Mutating a minibinder against a haloarchaeal cold-shock domain protein

The starting design is a 74-residue minibinder with three helices, which sits against the β-strands and loops of a cold-shock domain (CSD) protein from Haloferacaceae.

Target sequence: MSRDDFTAKAAMGQVKFYKPSEGYGFLKVLEPEGTDDVFFHISDYKTDNVHKGWWMQFDISKTRSGLKAVNMRRVSKPPESELFGKGFDY

Starting design: SEEDEDEELRDTIQGGLHAYERIAARNGLSERKVDRALERMREAAKSFNKDMDPAEIFDTFREIFREVAAEEDQ

The predicted pose of the binder on its target:
């Protein structure tokens, strides 16, 4: 695996939306701070159960189209003190 | 609001670009064709506006994909 394949490992973010008919969605990234929204395809998540507001951990890969999430898994919501003023859903 | 509509348009365009990059890879298009298709899709996207349905955006991207896939690999 090339070092250039990952912009970040073990990033954390919240599902911004998921479009079941299209099979994709975007994540709003909490960590690393300052990261643009990240695309995901449902096939990169081992279940087909994804909803807006869920918290996910994932690696970020840079593609020709932009940032893409891989190795996604669901995680617990971060403490609200980490979310304050950052535009996430509580 | 206009900010929400602009964000939704941007999300649709970016979602479509990623989706068609994925489709191109699954269909075995060369790296040159993938780059060419995405460049043309980005160029086409400059004329998109918030009044377009996402289906219209994806239809435009699909036609570009089909055209590039049929071209000689140069």
């Amino acid at each position: 695996m090339s070092r250039d394949d990952f912009t970040a490992k073990a990033a954390m973010g919240q599902v911004k939306f998921y479009k079941p008919s299209e099979g994709y969605g975007f994540l709003k990234v909490l960590e690393p701070e300052g990261t643009d929204d990240v695309f995901f395809h449902i096939s990169d998540y081992k279940t087909d159960n994804v909803h807006k507001g869920w918290w996910m951990q994932f690696d970020i890969s840079k593609t020709r189209s932009g940032l893409k999430a891989v190795n996604m898994r669901r995680v617990s919501k971060p403490p609200e003190s980490e979310l304050f003023g950052k535009g996430f859903d509580y | 609001s206009e900010e929400d509509e602009d964000e939704e348009l941007r999300d649709t365009i970016q979602g479509g670009l990623h989706a068609y990059e994925r489709i191109a890879a699954r269909n075995g298009l060369s790296e040159r064709k993938v780059d060419r298709a995405l460049e043309r899709m980005r160029e086409a996207a400059k004329s998109f506006n918030k009044d377009m349905d996402p289906a219209e955006i994806f239809d435009t991207f699909r036609e570009i994909f089909r055209e590039v896939a049929a071209e000689e690999d140069q």

The binder's first helix lies across the target, from Lys16 over the aromatic side chains of Phe17, Phe26 and Phe39 to His41 and the Arg64–Ser65 loop. Its second helix meets target Arg64, and its third reaches target Glu22 and Tyr24. All structures and binding effects described here are computed, not measured.

1. Problem: What happens when the binder takes Arg22Met/Val34Ile, in its first and second helices? Solution: The modelled interface improves. Arg22 lies against target His41 and hydrogen-bonds to Ser43, but brings its positive charge near Lys68. Met22 gives up the hydrogen bond and rests on target Phe39 and His41, while binder residue 34 only grazes target Arg64 before and after. A neutral, flexible chain plausibly suits these rings and avoids the repulsion, though the two mutations are not separated. The pair is carried forward.

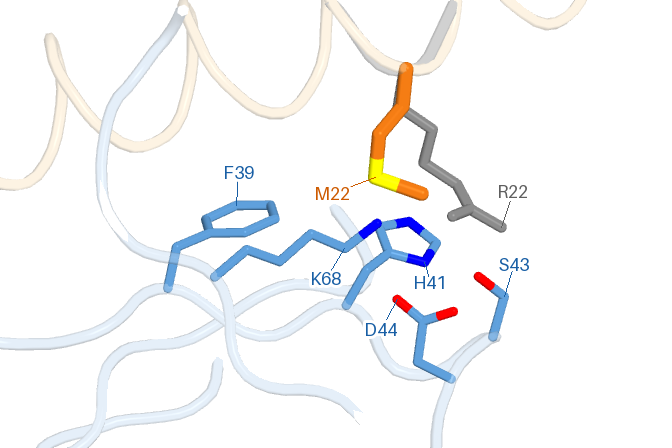
Arg22Met near target Phe39, His41, Ser43 and Lys68, with the old side chain in gray, the new one in orange and target residues in blue. The close-ups each come from a single predicted structure, whose polar contacts are dashed; a bond that most other predictions lack is treated as absent in the text.

2. Problem: How does the design respond to Glu7Asp/Phe58Tyr? Solution: The pair is predicted to be harmless, but no real help. The shorter Asp7 loses the salt bridge that Glu7 makes with target Lys16. In the third helix, Phe58 leans on target Glu22 and Tyr24; Tyr58 stays against Glu22 and hydrogen-bonds to Lys19 and Tyr24. A loss and a gain may be cancelling. The best design so far is unchanged.

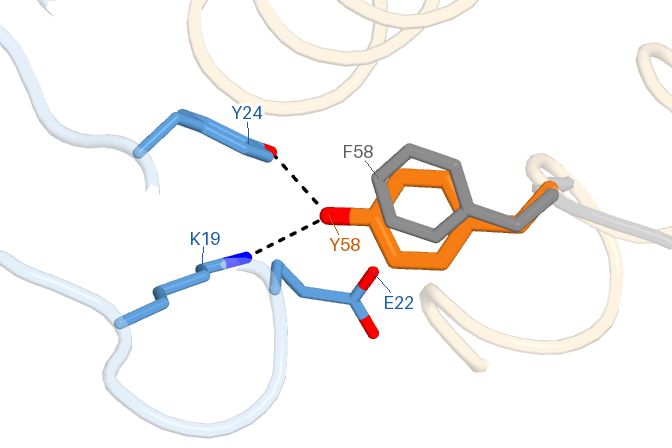
Phe58Tyr beside target Lys19, Glu22 and Tyr24.

3. Problem: What does Gln14Arg/Glu31Gly do? Solution: This combination is computed to be favorable. Like Gln14, Arg14 lies on target Phe26, but it exchanges a hydrogen bond to the Ser65 backbone for a salt bridge with Asp36. Arginine's long chain can cover a ring while its tip reaches an acid, which may explain the gain. Gly31 forfeits the glutamate's salt bridge with target Arg64, and binder Ile34 now settles against that arginine. Both mutations join the best design so far.

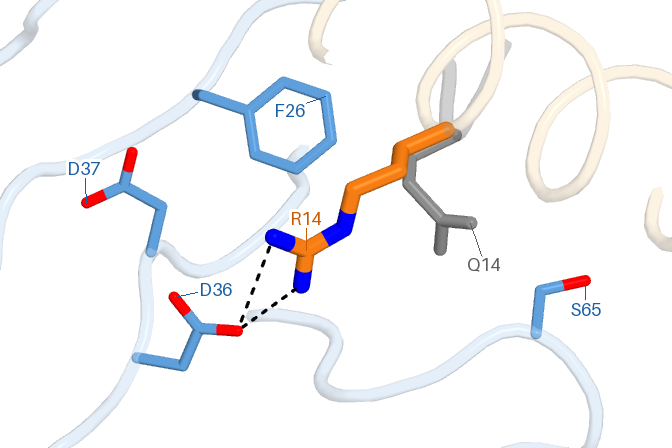
Gln14Arg with target Phe26, Asp36, Asp37 and Ser65.

4. Problem: What follows from His18Phe/Met22Arg, both in the first helix? Solution: The modelled interaction gets weaker. His18 sits against target Phe39, Ser65 and Gly66 and hydrogen-bonds to the Ser65 backbone. Phe18 extends the packing to Phe26 and Leu67 but cannot form that bond. Arg22 regains target Ser43, leaves Phe39 and again approaches the like charge of Lys68. Either mutation could be responsible, and neither is kept.

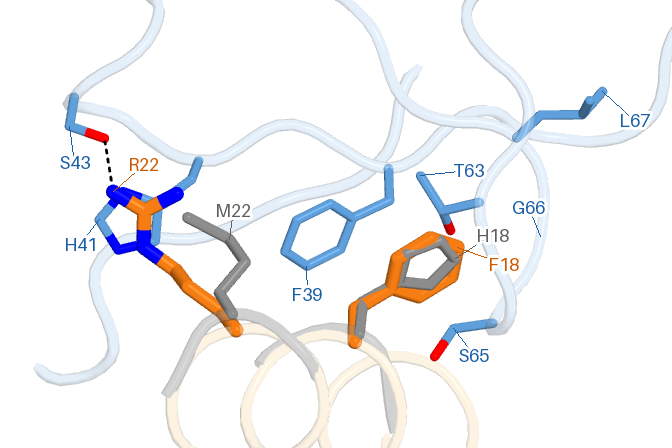
His18Phe/Met22Arg among target Phe39, His41, Ser43, Ser65, Gly66 and Leu67.

5. Problem: How do the neighboring mutations Arg10Gln/Asp11Glu fare? Solution: They are strongly disfavored by the calculation. Glu11 reproduces the contacts of Asp11, pairing with target Lys16, touching Phe17 and lying near the like charge of Asp37. Gln10, however, loses the salt bridge from Arg10 to target Asp36. Binder Arg14 loses its bridge to Asp36 too, and Glu7 packs less against target Lys16. Disruption of this charged network is a plausible cause, and the pair is dropped.

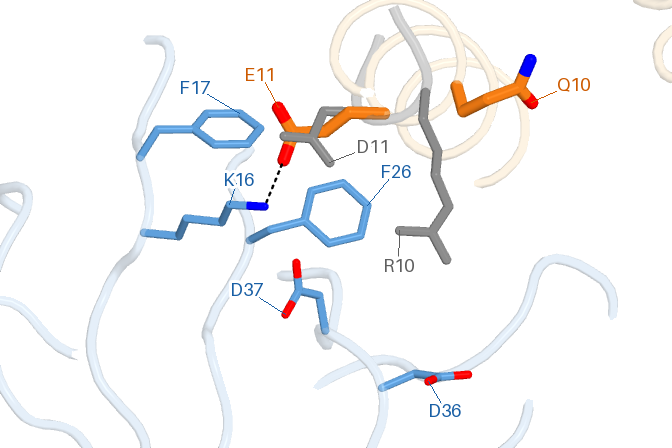
Arg10Gln/Asp11Glu facing target Lys16, Phe17, Phe26, Asp36 and Asp37.

6. Problem: What is the effect of Asp11Tyr/Glu21Met? Solution: The modelled interface deteriorates sharply. Tyr11 replaces the salt bridge to target Lys16 with hydrogen bonds to Lys16 and Asp37, and spreads over Phe17 and Phe26. Glu21 hydrogen-bonds to target Thr63, Ser65 and the backbone of Arg64 and Ser65, whereas Met21 merely rests against Thr63 and Ser65. Binder Leu17 and Arg42 also lose their hydrogen bonds to that loop. The new contacts apparently cannot make up for these losses, so the variant is set aside.

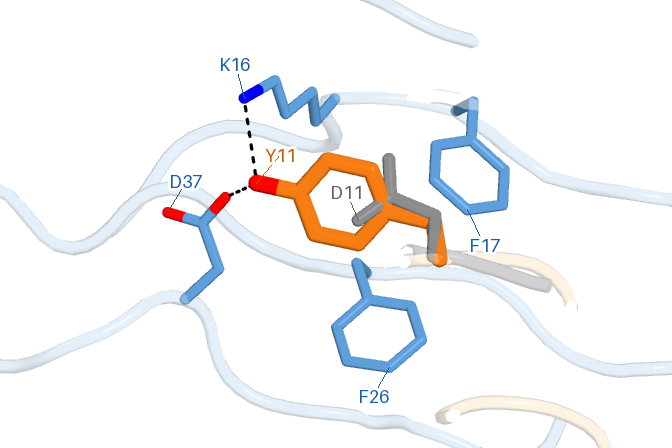
Asp11Tyr beside target Lys16, Phe17, Phe26 and Asp37.

7. Problem: What about Asp4Glu/His18Phe? Solution: The outcome is computed to be unfavorable. Binder residue 4 has no lasting contact with the target as either acid, so this round comes close to isolating His18Phe. Once more the phenyl ring adds packing on target Phe26 and Leu67 and sacrifices the hydrogen bond to the Ser65 backbone. The site seems to value histidine's polar ring over extra nonpolar surface. His18 stays.

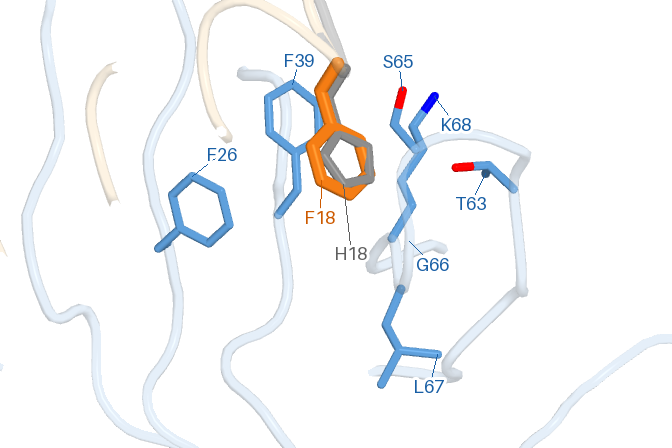
His18Phe among target Phe26, Phe39, Ser65, Gly66 and Leu67.

8. Problem: Where does Asp11Trp/Asp35Gln lead? Solution: It is predicted to be very harmful. Trp11 touches target Phe17 but loses the salt bridge with Lys16, and binder Glu7 no longer packs against that lysine. In the second helix, Asp35 pairs with target Arg64, which Gln35 hardly reaches. Charge pairing is thus removed at both ends of the interface, a likely cost that cannot be divided between the mutations. Neither is adopted.

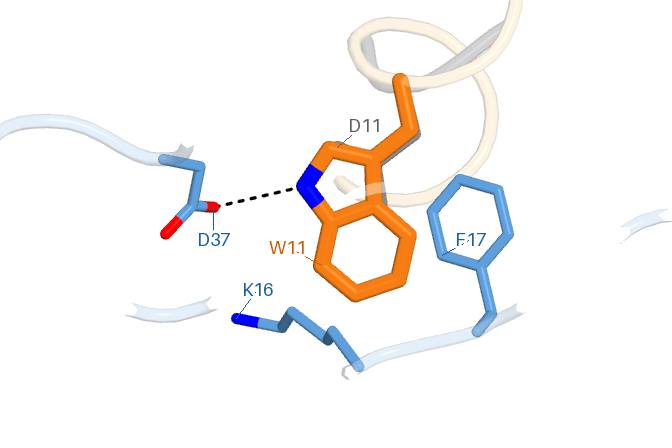
Asp11Trp near target Lys16, Phe17 and Asp37.

9. Problem: How does His18Ile/Gly31Glu compare with the best design so far? Solution: The calculation disfavors it. Ile18 still contacts target Phe39, Ser65 and Gly66, but without histidine's hydrogen bond. Glu31 restores its salt bridge to target Arg64, and binder Glu21 also pairs with Arg64 while losing bonds to Thr63 and the Ser65 backbone. Binder Leu17 loses its bond to Ser65 as well. As with phenylalanine, a nonpolar residue 18 may hold this loop less well. The pair is discarded.

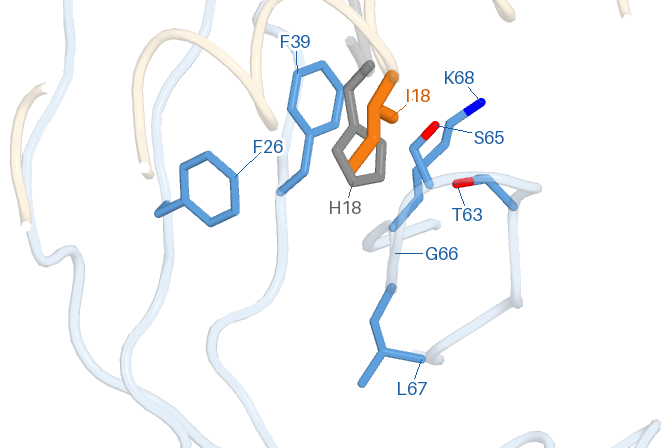
His18Ile with target Phe26, Phe39, Ser65 and Gly66.

10. Problem: What becomes of the complex with Arg14Leu/Glu21Ile? Solution: The modelled interaction gets much weaker. The variant cannot be placed on the target with confidence, so its contacts are unknown. Leucine cannot make the salt bridge from Arg14 to target Asp36, nor can isoleucine's side chain make the hydrogen bonds from Glu21 to the target's Thr63–Ser65 loop. Losing both together may leave the helix poorly located. The best design so far stands.

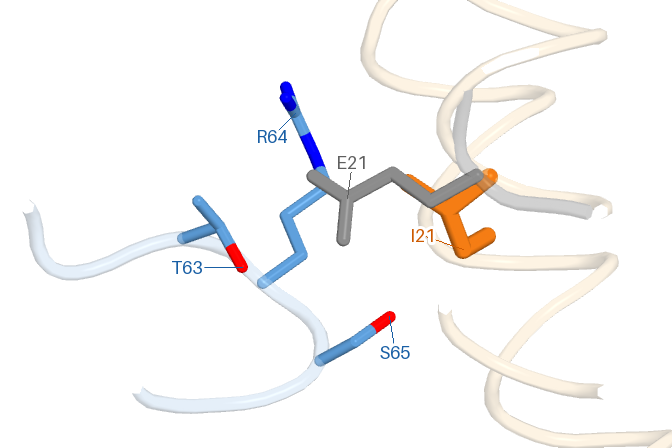
Glu21Ile near target Thr63, Arg64 and Ser65, with the variant laid onto the earlier design's pose.

11. Problem: What results from Glu7Ile/Ile34Asn? Solution: The pair is computed to be highly unfavorable. Ile7 gives up the salt bridge with target Lys16 and scarcely touches it, while Asn34 lies against target Arg64 as Ile34 does. Since Asp7 loses the same bridge in round 2 with no net penalty, the contacts do not fully explain the drop. Asparagine's poor helix propensity could contribute. Neither mutation is retained.

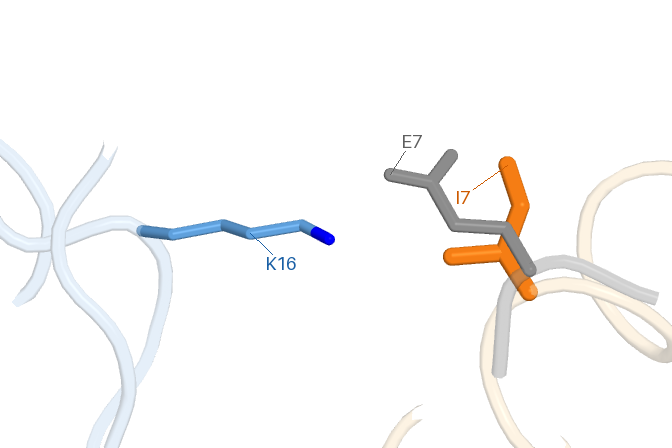
Glu7Ile next to target Lys16.

12. Problem: How does the binder behave with Thr12Phe/Leu38Lys? Solution: The modelled interface deteriorates greatly, and the binder takes a different pose. Thr12 only skims target Lys19 and Tyr24, whereas Phe12 lies elsewhere, against Gln57, Arg73 and Val75, with a backbone hydrogen bond to Gln57. Leu38 rests on target Arg64, but Lys38 finds no stable partner. A positive charge beside that arginine may discourage the original pose. The variant is not pursued.

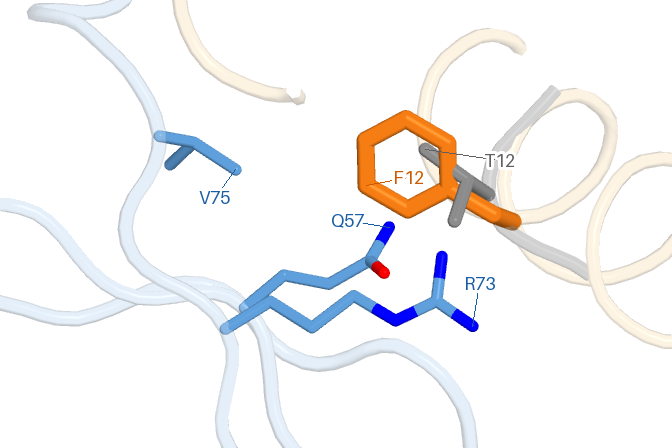
Thr12Phe with target Gln57, Arg73 and Val75, the old binder laid onto the new pose.

13. Problem: What is the outcome of Glu21Asp/Leu38Phe? Solution: These mutations are predicted to be seriously harmful. Asp21 forms a salt bridge with target Arg64 and still hydrogen-bonds to Ser65, but loses the bonds to Thr63 and the loop backbone. Phe38 keeps leucine's contact with target Arg64 and also meets Ser65. The shorter acid may not reach the backbone, or the larger ring may crowd the loop. Glu21 and Leu38 remain.

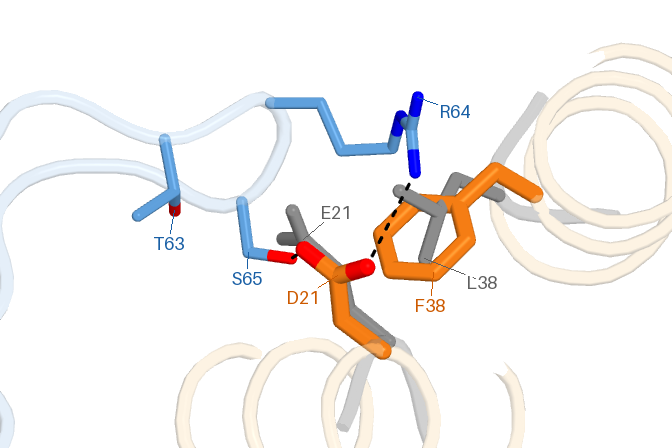
Glu21Asp/Leu38Phe around target Thr63, Arg64 and Ser65.

14. Problem: What do we get from Asp6Arg/Ala19Ile? Solution: The modelled interaction gets stronger. Binder residue 6 makes no persistent target contact in either form. Ala19 just brushes target Phe39, while Ile19 packs against both Tyr24 and Phe39. Filling the space beside these rings with a branched hydrocarbon is the likelier explanation, although an indirect effect of Arg6 is possible. This becomes the best design so far.

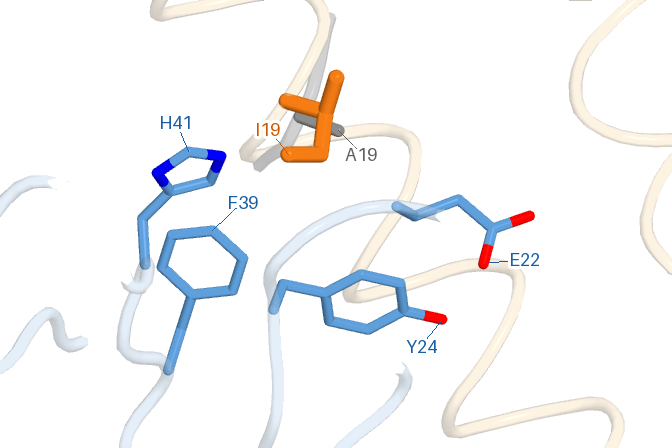
Ala19Ile beside target Tyr24 and Phe39.

15. Problem: What comes of the two charge reversals Glu21Arg/Arg42Glu? Solution: The pair is computed to be roughly neutral, although the pose changes. Glu21 hydrogen-bonds to the target's Arg64–Ser65 loop, and Arg42 to the Arg64 backbone; neither replacement keeps a consistent target contact. These losses do not explain the even result, and a different pose says little about what the original one tolerates. The mutations are not carried forward.

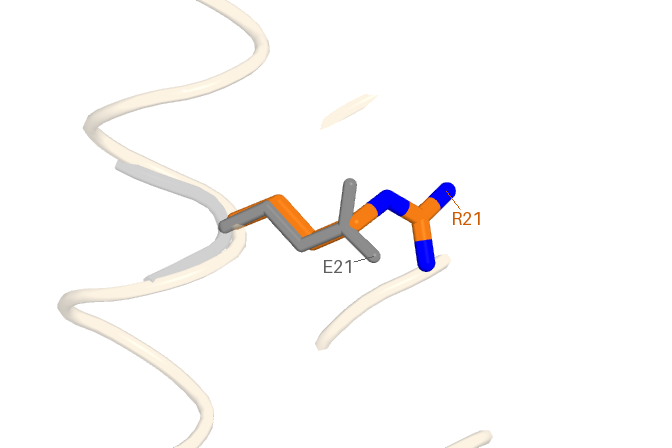
Glu21Arg, with the old binder laid onto the new pose and no target residue close enough to be drawn.

16. Problem: How does Asp11His/Arg14His turn out? Solution: The modelled interface is about as good as before. His11 loses the salt bridge with target Lys16 but packs against Lys16, Phe17, Phe26 and Asp37, replacing repulsion from Asp37 with a hydrogen bond. His14 loses target Asp36 and only grazes Phe26. Binder His18 shifts its backbone partner from target Ser65 to Leu67. Gains and losses may balance, and the best design so far is kept.

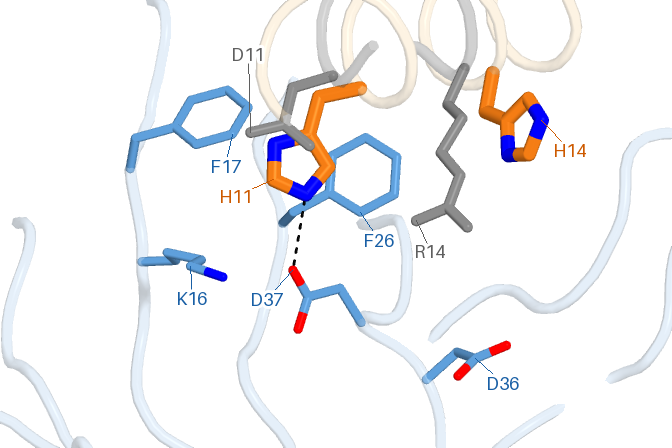
Asp11His/Arg14His facing target Lys16, Phe17, Phe26, Asp36 and Asp37.

The best design overall comes from round 14 and carries Asp6Arg/Gln14Arg/Ala19Ile/Arg22Met/Glu31Gly/Val34Ile. Its modelled interface is confidently placed and far better than that of the start.

Final design: SEEDEREELRDTIRGGLHIYEMIAARNGLSGRKIDRALERMREAAKSFNKDMDPAEIFDTFREIFREVAAEEDQ

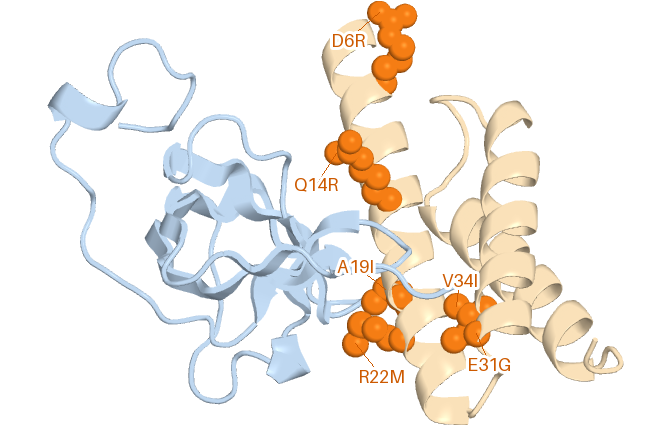
The whole final complex, with the target in pale blue, the binder in pale orange and side chains that differ from the start as orange spheres.

What does this target want from a binder? The predictions favor a first helix that covers its aromatic surface, with Ile19 on target Tyr24 and Phe39, uncharged Met22 on Phe39 and His41, and Arg14 lying across Phe26 to reach Asp36. Acids at binder positions 7 and 11 suit target Lys16, although histidines at 11 and 14 together do about as well. In the third helix, an aromatic residue 58 meets target Glu22 and Tyr24.

At the target's Arg64–Ser65 loop, the predictions favor hydrogen bonds from binder His18, Glu21 and Arg42 and the Leu17 backbone, with nonpolar Ile34 and Leu38 and acidic Asp35 around Arg64. An additional acid at binder position 31 appears unnecessary.

Because mutations come in pairs, the warnings are inferences. The predictions argue against a nonpolar residue at binder position 18, a nonpolar or shortened one at 21, a bulky tyrosine or tryptophan at 11, and positive charge at 22 or 38. Added packing is favored where it fills a gap and leaves the polar contacts intact.